# Binder Edits Against a DUF86 Domain-Containing Protein

The target is a bacterial DUF86 domain-containing protein.

Target sequence: MKDDLTRLKHIRDAARQALEFVSNKERQDLNENKMLSLALVRLIEIMGEAAKHISESCQNKYSRIPWRQIMGMRNRLIHAYFDVDLDIIWKVVTQDLDSLLLEVELAIEDLKDQDT

Starting nanobody, the first parent sequence: EVQLVESGGGLVQPGGSLRLSCAASGFTFSRYGYSWVRQAPGKGLEWVSYIWVRDNRTNYADSVKGRFTISRDNSKNTLYLQMNSLRAEDTASYYCARKGLLFDGFDVWGQGTLVTVSS

Predicted complex (target, then binder):
């Protein structure tokens, strides 16, 4: 229960930071800025690792969150050894994380109310 | 039933304007982001615009920037596309699509509304 809230906050914070990093960026910036693309991969890995440690009961309670897909994001980004799919990274960060972050924020607030 | 239904298409002269609507039912409209996607006759799908769920930020394809405006009204469960300065190349069936969560792409599609730009 307490670990679930902490892990949800890790997902929230990583998603918020990924969205901030791409603000005012274009898709081609990922080609030219290796530091940016590696940072986004790391943030996606953090979200996956946090999701792996969320309890099954919490996952069932917040079943709108796609837990298995969050856990497996990194594998979807890698085509070959050390190759990262910049198109998938861009789509995840600019198209997918927005709705995911909303669902995670709602789950955090729901769990906080139950602990209070 | 989860549905998206487009309306507002029709015949318009070049330089004219149209406003498309996409009415949603069967789900919580305000929890999703949405795109407009178009398909010209005999062509593939072309993404047009996206509106984000959290802060109503918008993105546009280069081909429509400055001419088209996506918007939403959560109280009416409706997505809009305002199309100005229409050109012949804007002729297409226009679809609204709900963005699924992670890796799902667009999981609910409307049936489309035809826009024809012709003199």
């Amino acid at each position: 229960m307490k670990d679930d809230l902490t892990r949800l906050k890790h997902i929230r914070d990583a998603a918020r930071q990924a969205l901030e990093f791409v603000s005012n960026k274009e898709r081609q910036d990922l080609n030219e800025n290796k530091m940016l693309s590696l940072a986004l991969v790391r943030l996606i890995e953090i979200m996956g690792e946090a999701a792996k440690h969320i309890s099954e009961s919490c996952q069932n309670k917040y079943s709108r969150i796609p837990w298995r897909q969050i856990m497996g994001m990194r594998n979807r980004l890698i085509h070959a050894y050390f190759d990262v799919d910049l198109d998938i990274i861009w789509k995840v960060v600019t198209q997918d994380l927005d709705s995911l972050l909303l669902e995670v924020e709602l789950a955090i607030e729901d769990l906080k109310d139950q602990d209070t | 039933e989860v549905q998206l239904v487009e309306s507002g298409g029709g015949l318009v002269q070049p330089g004219g304007s149209l406003r498309l609507s996409c009415a949603a039912s069967g789900f919580t409209f305000s929890r999703y982001g949405y795109s407009w996607v178009r398909q010209a006759p005999g062509k593939g799908l072309e993404w047009v615009s996206y509106i984000w769920v959290r802060d109503n930020r918008t993105n546009y394809a280069d081909s429509v920037k400055g001419r088209f405006t996506i918007s939403r009204d959560n109280s009416k469960n409706t997505l809009y596309l305002q199309m100005n300065s229409l050109r012949a190349e804007d002729t297409a069936s226009y679809y609204c699509a709900r963005k699924g969560l992670l890796f799902d792409g667009f999981d609910v599609w409307g049936q489309g509304t035809l826009v024809t730009v012709s003199s």

Structures and outcomes here are all computed: each verdict is a prediction model's opinion of the interface, not a laboratory measurement. Residues are numbered sequentially along each chain.

## Trial 1: Y50→H + R54→P

Both swaps are in the binder's CDR2. Y50 only grazes the target's Q95. R54 forms a salt bridge with the target's E105, makes a backbone hydrogen bond to D98 and packs on D98 and L101, although the target's like-charged R16 is near. Predicted affinity falls sharply, and the parent sequence stays. The model no longer places the binder confidently, so no new contacts can be read. Losing the positive charge opposite E105 probably contributes.

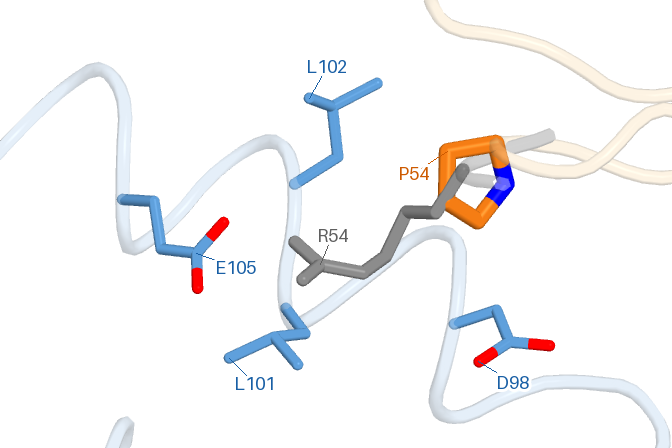
Close-up of R54→P with target residues D98, L101, L102 and E105; the old side chain is gray, the new one orange and the target blue. Dashes in these pictures mark polar contacts in a single prediction; some don't hold up in repeat predictions, and the text doesn't count them.

## Trial 2: W52→I + V53→A

These neighbors are also in CDR2. W52 packs on the target's L19, T94 and D98; V53 packs on D98 and S99 and makes a backbone hydrogen bond to D98. With both swaps the binder is far less likely to bind, by the model, and the parent sequence is kept. Again there is no trustworthy placement to inspect. The smaller A53 may simply offer less surface for packing.

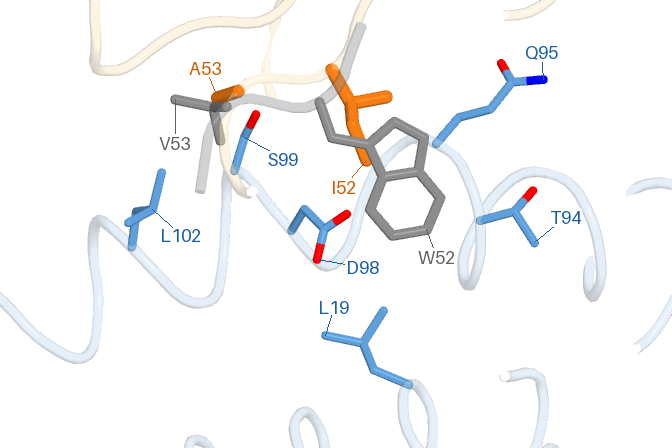
Close-up of W52→I and V53→A with target residues L19, T94, Q95, D98, S99 and L102.

## Trial 3: G33→P + K99→P

G33, in CDR1, lies lightly against the target's S99. K99, in CDR3, packs on Q95 and forms a salt bridge with D96. The pair of prolines makes predicted affinity decrease greatly, so neither is carried forward. The modelled placement is too uncertain to give contacts, but an uncharged proline cannot replace lysine's salt bridge to D96, a likely part of the loss.

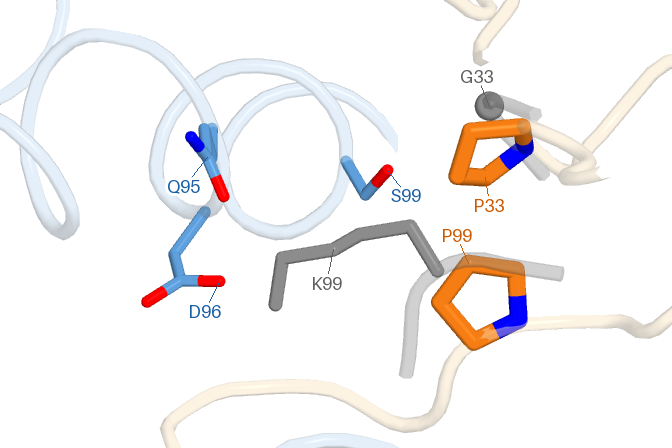
Close-up of K99→P and G33→P with target residues Q95, D96 and S99.

## Trial 4: Y32→D + W52→Y

Y32, in CDR1, hydrogen-bonds to the target's R64, while W52 packs on L19, T94 and D98. Together the swaps make the binder more likely to bind, by the model, and this version becomes the parent sequence. D32 now forms a salt bridge with R64. Y52 keeps its packing on D98 and hydrogen-bonds to the backbone of T94, and the binder's L102 gains packing on P66. A negative charge facing R64 is a plausible benefit, though the trial does not separate the swaps.

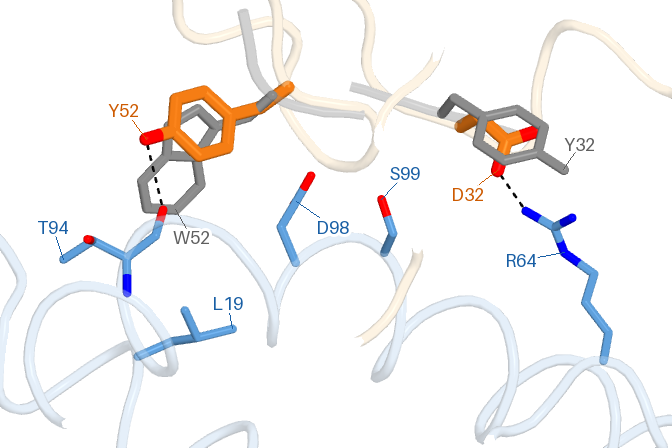
Close-up of W52→Y and Y32→D with target residues L19, R64, T94, D98 and S99.

## Trial 5: Y50→W + G100→Q

Y50 still barely meets the target's Q95, and G100, in CDR3, has no steady target contact. Predicted affinity decreases, leaving the parent sequence in place. W50 does pack on Q95, and the binder's R54 and D104 gain salt bridges with D98 and K91. Against that, Y52 loses its packing on D98 and V53 its backbone hydrogen bond there. The larger W50 may disturb its neighbors, but the contacts do not settle the matter.

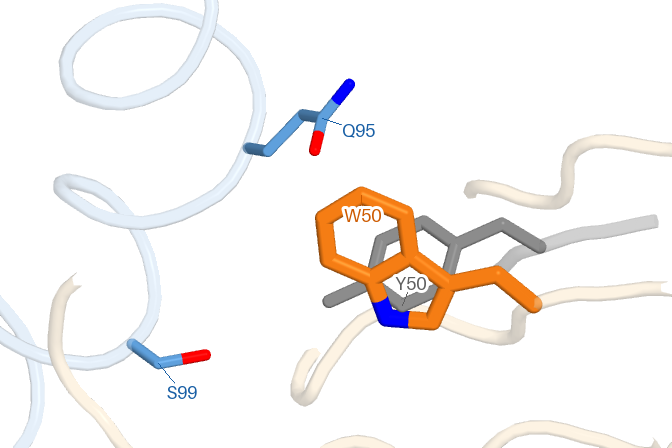
Close-up of Y50→W with target residues Q95 and S99.

## Trial 6: Y50→W + V53→A

The tryptophan returns at position 50, where tyrosine has only its slight touch on Q95. It is now paired with a swap at V53, which packs on the target's D98, S99 and L102 and makes a backbone hydrogen bond to D98. By the model, this binder is less likely to bind, and the parent sequence remains. W50 packs on Q95 as before. A53 keeps the backbone hydrogen bond but packs only on S99, probably because alanine is smaller than valine.

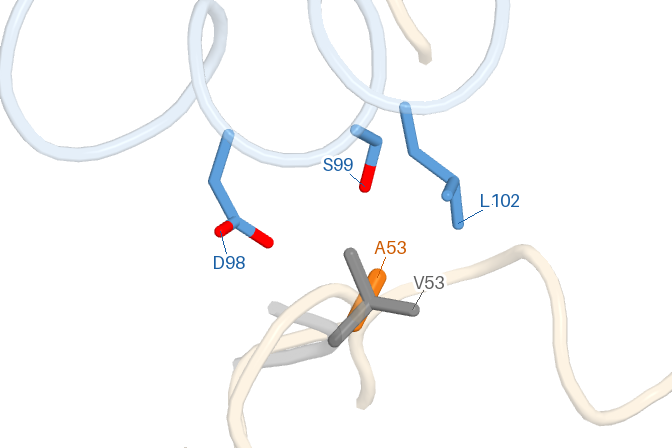
Close-up of V53→A with target residues D98, S99 and L102.

## Trial 7: R31→Y + L101→I

R31, in CDR1, forms a salt bridge with the target's E103 and packs on L102 and L106, with like-charged R64 close by. L101, in CDR3, packs on R64, P66, S99 and E103. Predicted affinity falls, and both swaps are dropped. Y31 packs on L102 and makes a backbone hydrogen bond to S99, while I101 keeps most of its predecessor's packing. The likeliest cost is the E103 salt bridge, which an uncharged tyrosine cannot form.

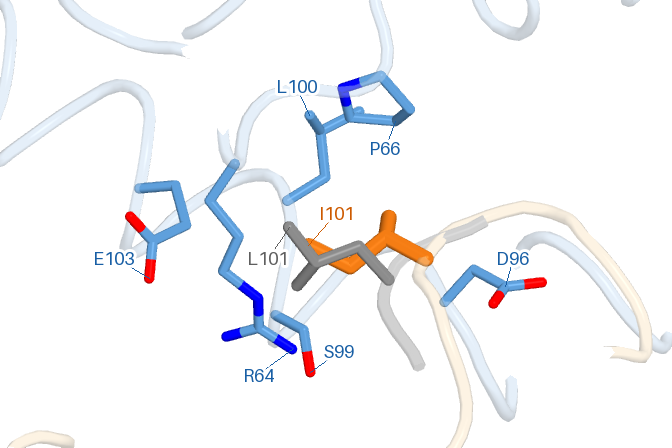
Close-up of L101→I with target residues R64, P66, D96, S99, L100 and E103.

## Trial 8: R98→E + L101→W

R98, in CDR3, sits near the target's R64, positive beside positive. L101 packs on R64, P66, S99 and E103. The double swap is much less likely to bind, by the model, so the parent sequence is unchanged. On charge alone, E98 should suit R64 better, yet the binder loses its confident placement. The bulk of W101 may be hard to accommodate, but no contacts are available to test that.

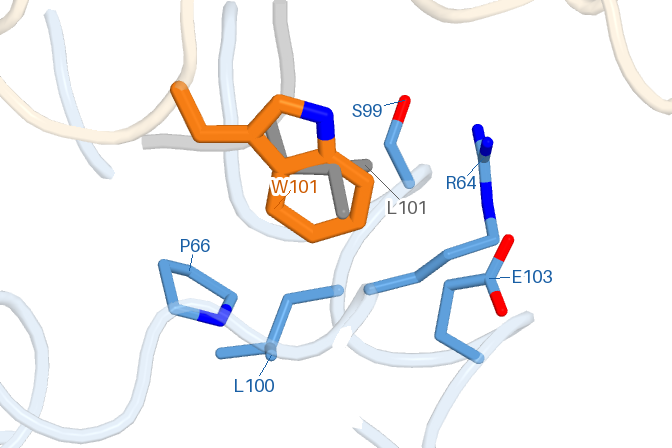
Close-up of L101→W with target residues R64, P66, S99, L100 and E103.

## Trial 9: D55→G + G100→Q

D55, in CDR2, lies close to the target's D98, two negative charges together. G100 has no steady target contact. Predicted affinity rises, and the pair is carried into the parent sequence. G55 touches nothing steadily, and Q100 barely reaches D96. Elsewhere, Y50 now packs on Q95 and hydrogen-bonds to its backbone, and Y52 packs on L19, though R54 loses its backbone hydrogen bond to D98. Relief of the repulsion between D55 and D98 may help.

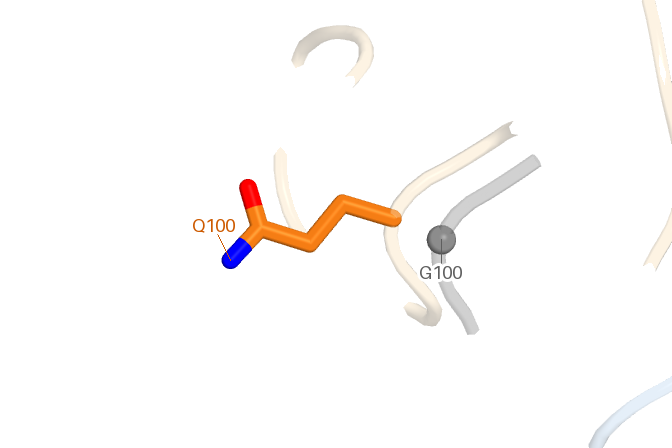
Close-up of G100→Q, with no target residue close enough to be drawn.

## Trial 10: Y50→T + V53→N

Y50 now has real work, packing on the target's Q95 and hydrogen-bonding to its backbone. V53 packs on D98, S99 and L102 and makes a backbone hydrogen bond to D98. Predicted affinity drops heavily, and the parent sequence holds. T50 makes no steady contact. N53 gains a hydrogen bond to S99 but packs on that residue alone, and the binder's R57 loses its hydrogen bond to the backbone of V22. Threonine is probably too small to replace tyrosine's contacts.

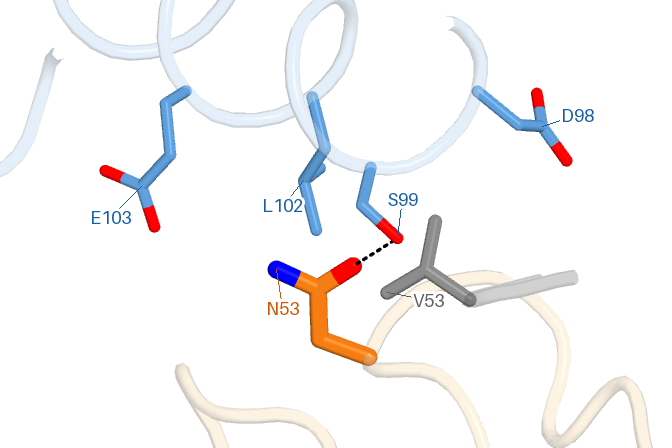
Close-up of V53→N with target residues D98, S99, L102 and E103.

## Trial 11: Y50→H + F103→S

Y50 has its packing and hydrogen bond at Q95; F103, in CDR3, packs on the target's Q69. Predicted affinity is essentially unchanged, and the parent sequence is retained. H50 still packs on Q95 but loses the hydrogen bond, while S103 only brushes R76 and D96. New contacts, a salt bridge from the binder's D104 to R76 and a hydrogen bond from Y52 to the backbone of V93, may offset these losses.

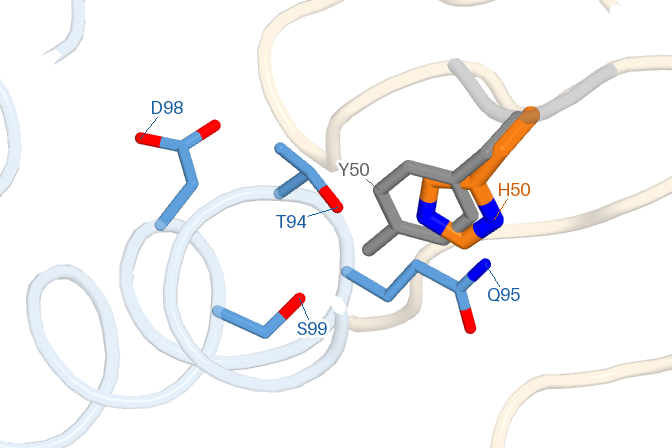
Close-up of Y50→H with target residues T94, Q95, D98 and S99.

## Trial 12: Y50→H + F103→W

The same histidine replaces Y50 and its contacts at Q95, but F103, which packs on Q69, now becomes tryptophan. The binder is far less likely to bind, by the model, and neither swap is kept. H50 has no steady contact here, although W103 packs on both Q69 and R76. Only residue 103 differs from the previous trial, so, alongside H50, tryptophan is predicted to be much worse than serine there. Its bulk is a possible reason.

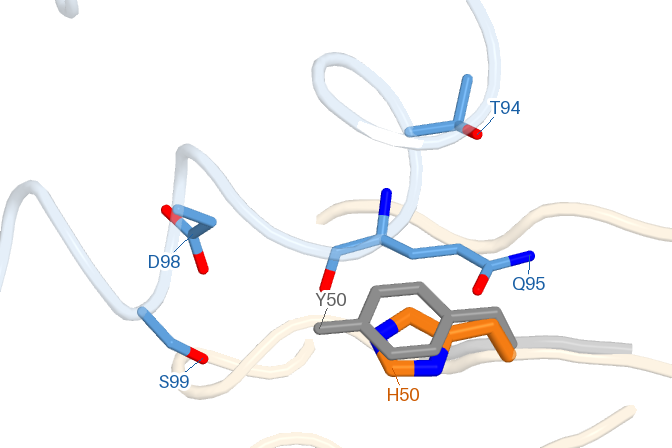
Close-up of Y50→H with target residues T94, Q95, D98 and S99.

## Trial 13: Y52→T + F103→L

Y52 packs on the target's L19, T94 and D98, and F103 packs on Q69. With both replaced, predicted affinity increases greatly, and the result becomes the parent sequence. T52 packs only on D98, and L103 keeps the contact with Q69. Around them, the binder's N56 gains a hydrogen bond to D98, R57 packs on T94 and L102 packs on V92, while V53 loses its backbone hydrogen bond. Smaller side chains may let these neighbors engage better; the two swaps are not separated.

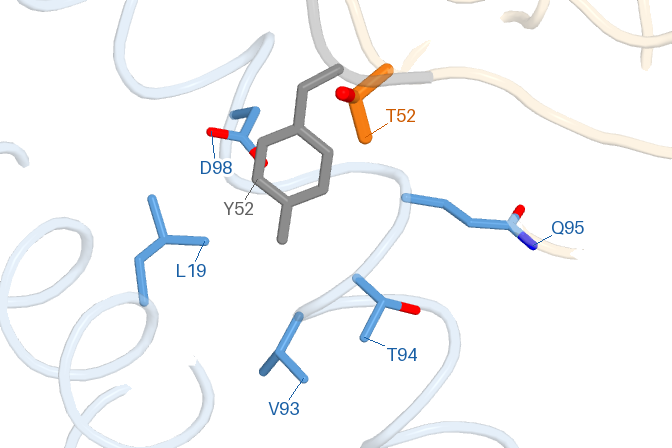
Close-up of Y52→T with target residues L19, V93, T94, Q95 and D98.

## Trial 14: R31→Y + N59→V

R31 has a salt bridge with the target's E103 and also packs on R64, with a backbone hydrogen bond there. N59, in CDR2, lightly touches T94 and Q95. Predicted affinity falls steeply, so the parent sequence stands. Y31 packs on L102 and L106 instead, and V59 retains only a faint touch on Q95. As before, tyrosine has no charge with which to pair E103, which probably matters.

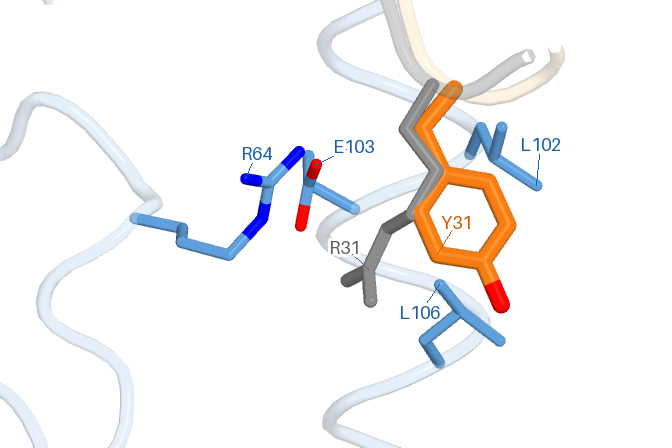
Close-up of R31→Y with target residues R64, L102, E103 and L106.

## Trial 15: R57→F + L102→P

R57, in CDR2, hydrogen-bonds to the backbone of the target's V22 and packs on T94. L102, in CDR3, packs on P66, Q69, I70, M73, V92 and D96, with backbone hydrogen bonds to R76 and D96. The model rates this version much less likely to bind, and the parent sequence is kept. F57 packs on L19, V22 and T94, but P102 retains only P66, Q69 and D96. Proline's smaller side chain probably serves the hydrophobic I70, M73 and V92 poorly.

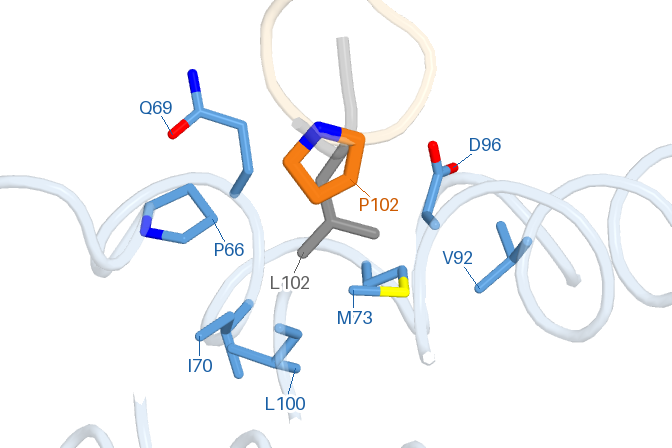
Close-up of L102→P with target residues P66, Q69, I70, M73, V92, D96 and L100.

## Trial 16: R31→K + D104→W

R31 bridges to the target's E103 and packs on R64; D104, in CDR3, forms a salt bridge with K91. Predicted affinity decreases by a large margin, and both swaps are discarded. K31 keeps the positive charge but barely touches R64 and loses the E103 bridge. W104 packs on I88 and K91, yet, being uncharged, it cannot replace the salt bridge, a likely share of the cost.

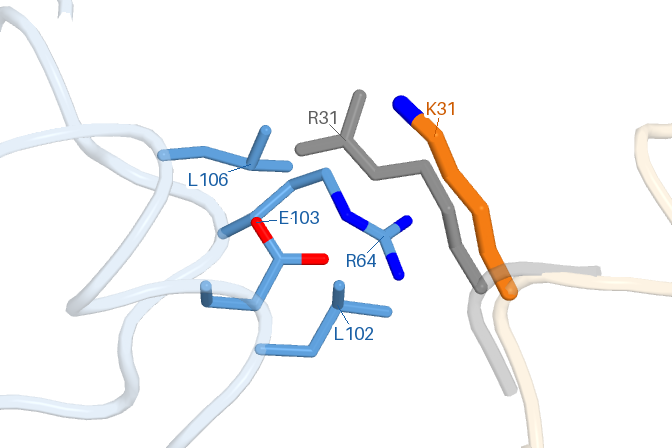
Close-up of R31→K with target residues R64, L102, E103 and L106.

## Trial 17: T52→N + D104→Y

T52 packs on the target's D98, and D104 has its salt bridge with K91. This combination is far less likely to bind, by the model, and the parent sequence survives. N52 adds a hydrogen bond to D98, and the binder's R54 and R57 form salt bridges with the same residue, while N56 loses its hydrogen bond. Y104 barely touches K91. The gains at D98 make the result surprising; the missing charge at position 104 is the clearest candidate.

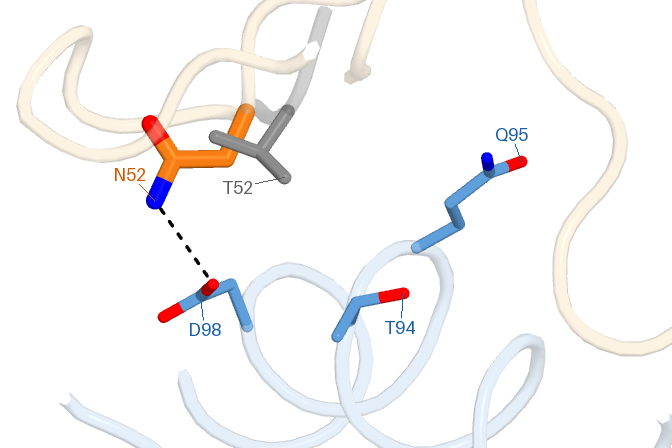
Close-up of T52→N with target residues T94, Q95 and D98.

## Trial 18: D32→W + Y50→P

D32 forms a salt bridge with the target's R64, and Y50 packs on Q95 and hydrogen-bonds to its backbone. Predicted affinity falls by a wide margin, so the parent sequence is unchanged. W32 packs on R64 but has no charge to pair with it, and P50 makes no steady contact. R31 also loses its packing on R64, and T52 its packing on D98. Losing D32's negative charge is a likely contributor.

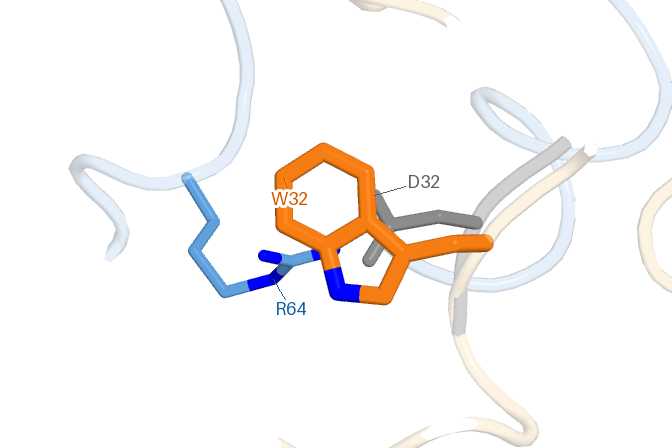
Close-up of D32→W with target residue R64.

## The overall best design

The best design is the one from trial 13. It differs from the start by Y32→D, W52→T, D55→G, G100→Q and F103→L, and is much more likely to bind, by the model.

Best design sequence: EVQLVESGGGLVQPGGSLRLSCAASGFTFSRDGYSWVRQAPGKGLEWVSYITVRGNRTNYADSVKGRFTISRDNSKNTLYLQMNSLRAEDTASYYCARKQLLLDGFDVWGQGTLVTVSS

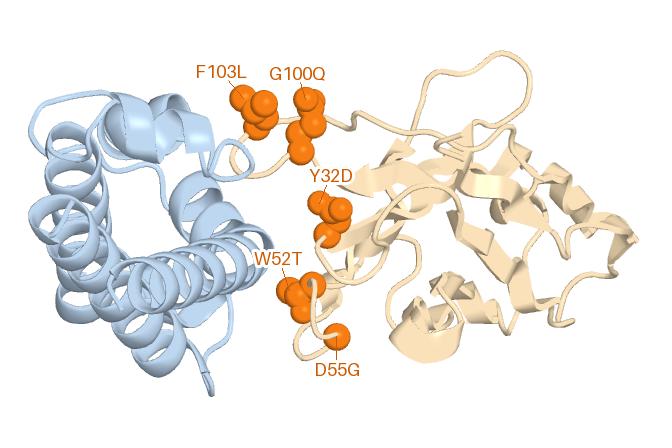
The whole final complex, with the target pale blue, the binder pale orange and the side chains that differ from the start shown as orange spheres.

## What this target wants from a binder

The predictions favor charges matched to the target's own. In CDR1, R31 pairs with E103 and D32 with R64; tyrosine and lysine at 31 and tryptophan at 32 all accompany losses. In CDR2, R54 pairs with E105. In CDR3, K99 pairs with D96 and D104 with K91, and aromatic replacements at 104 coincide with large drops. These swaps always came with others, so their individual costs remain uncertain.

Hydrophobic side chains belong at 53, 101 and 102. V53 packs on D98, S99 and L102, and L101 on a patch that includes P66 and S99. L102 reaches furthest, to I70, M73 and V92 among others, and proline there is best avoided.

Position 50 favors tyrosine, which serves Q95, though histidine holds level in one pairing. Tryptophan, threonine and proline there all belong to losing combinations. Position 52 tolerates a small threonine, so aromatic bulk is not essential. At 103, leucine belongs to the best design, serine appears tolerable and tryptophan is a poor prospect.

Finally, the predictions give reason to avoid a negative charge at 55, near D98. But charge matching is no guarantee: glutamate at 98, near R64, was part of a failed pair. The safest course the predictions suggest is to keep the charged pairs and the CDR3 leucines, and to vary the residues around them cautiously.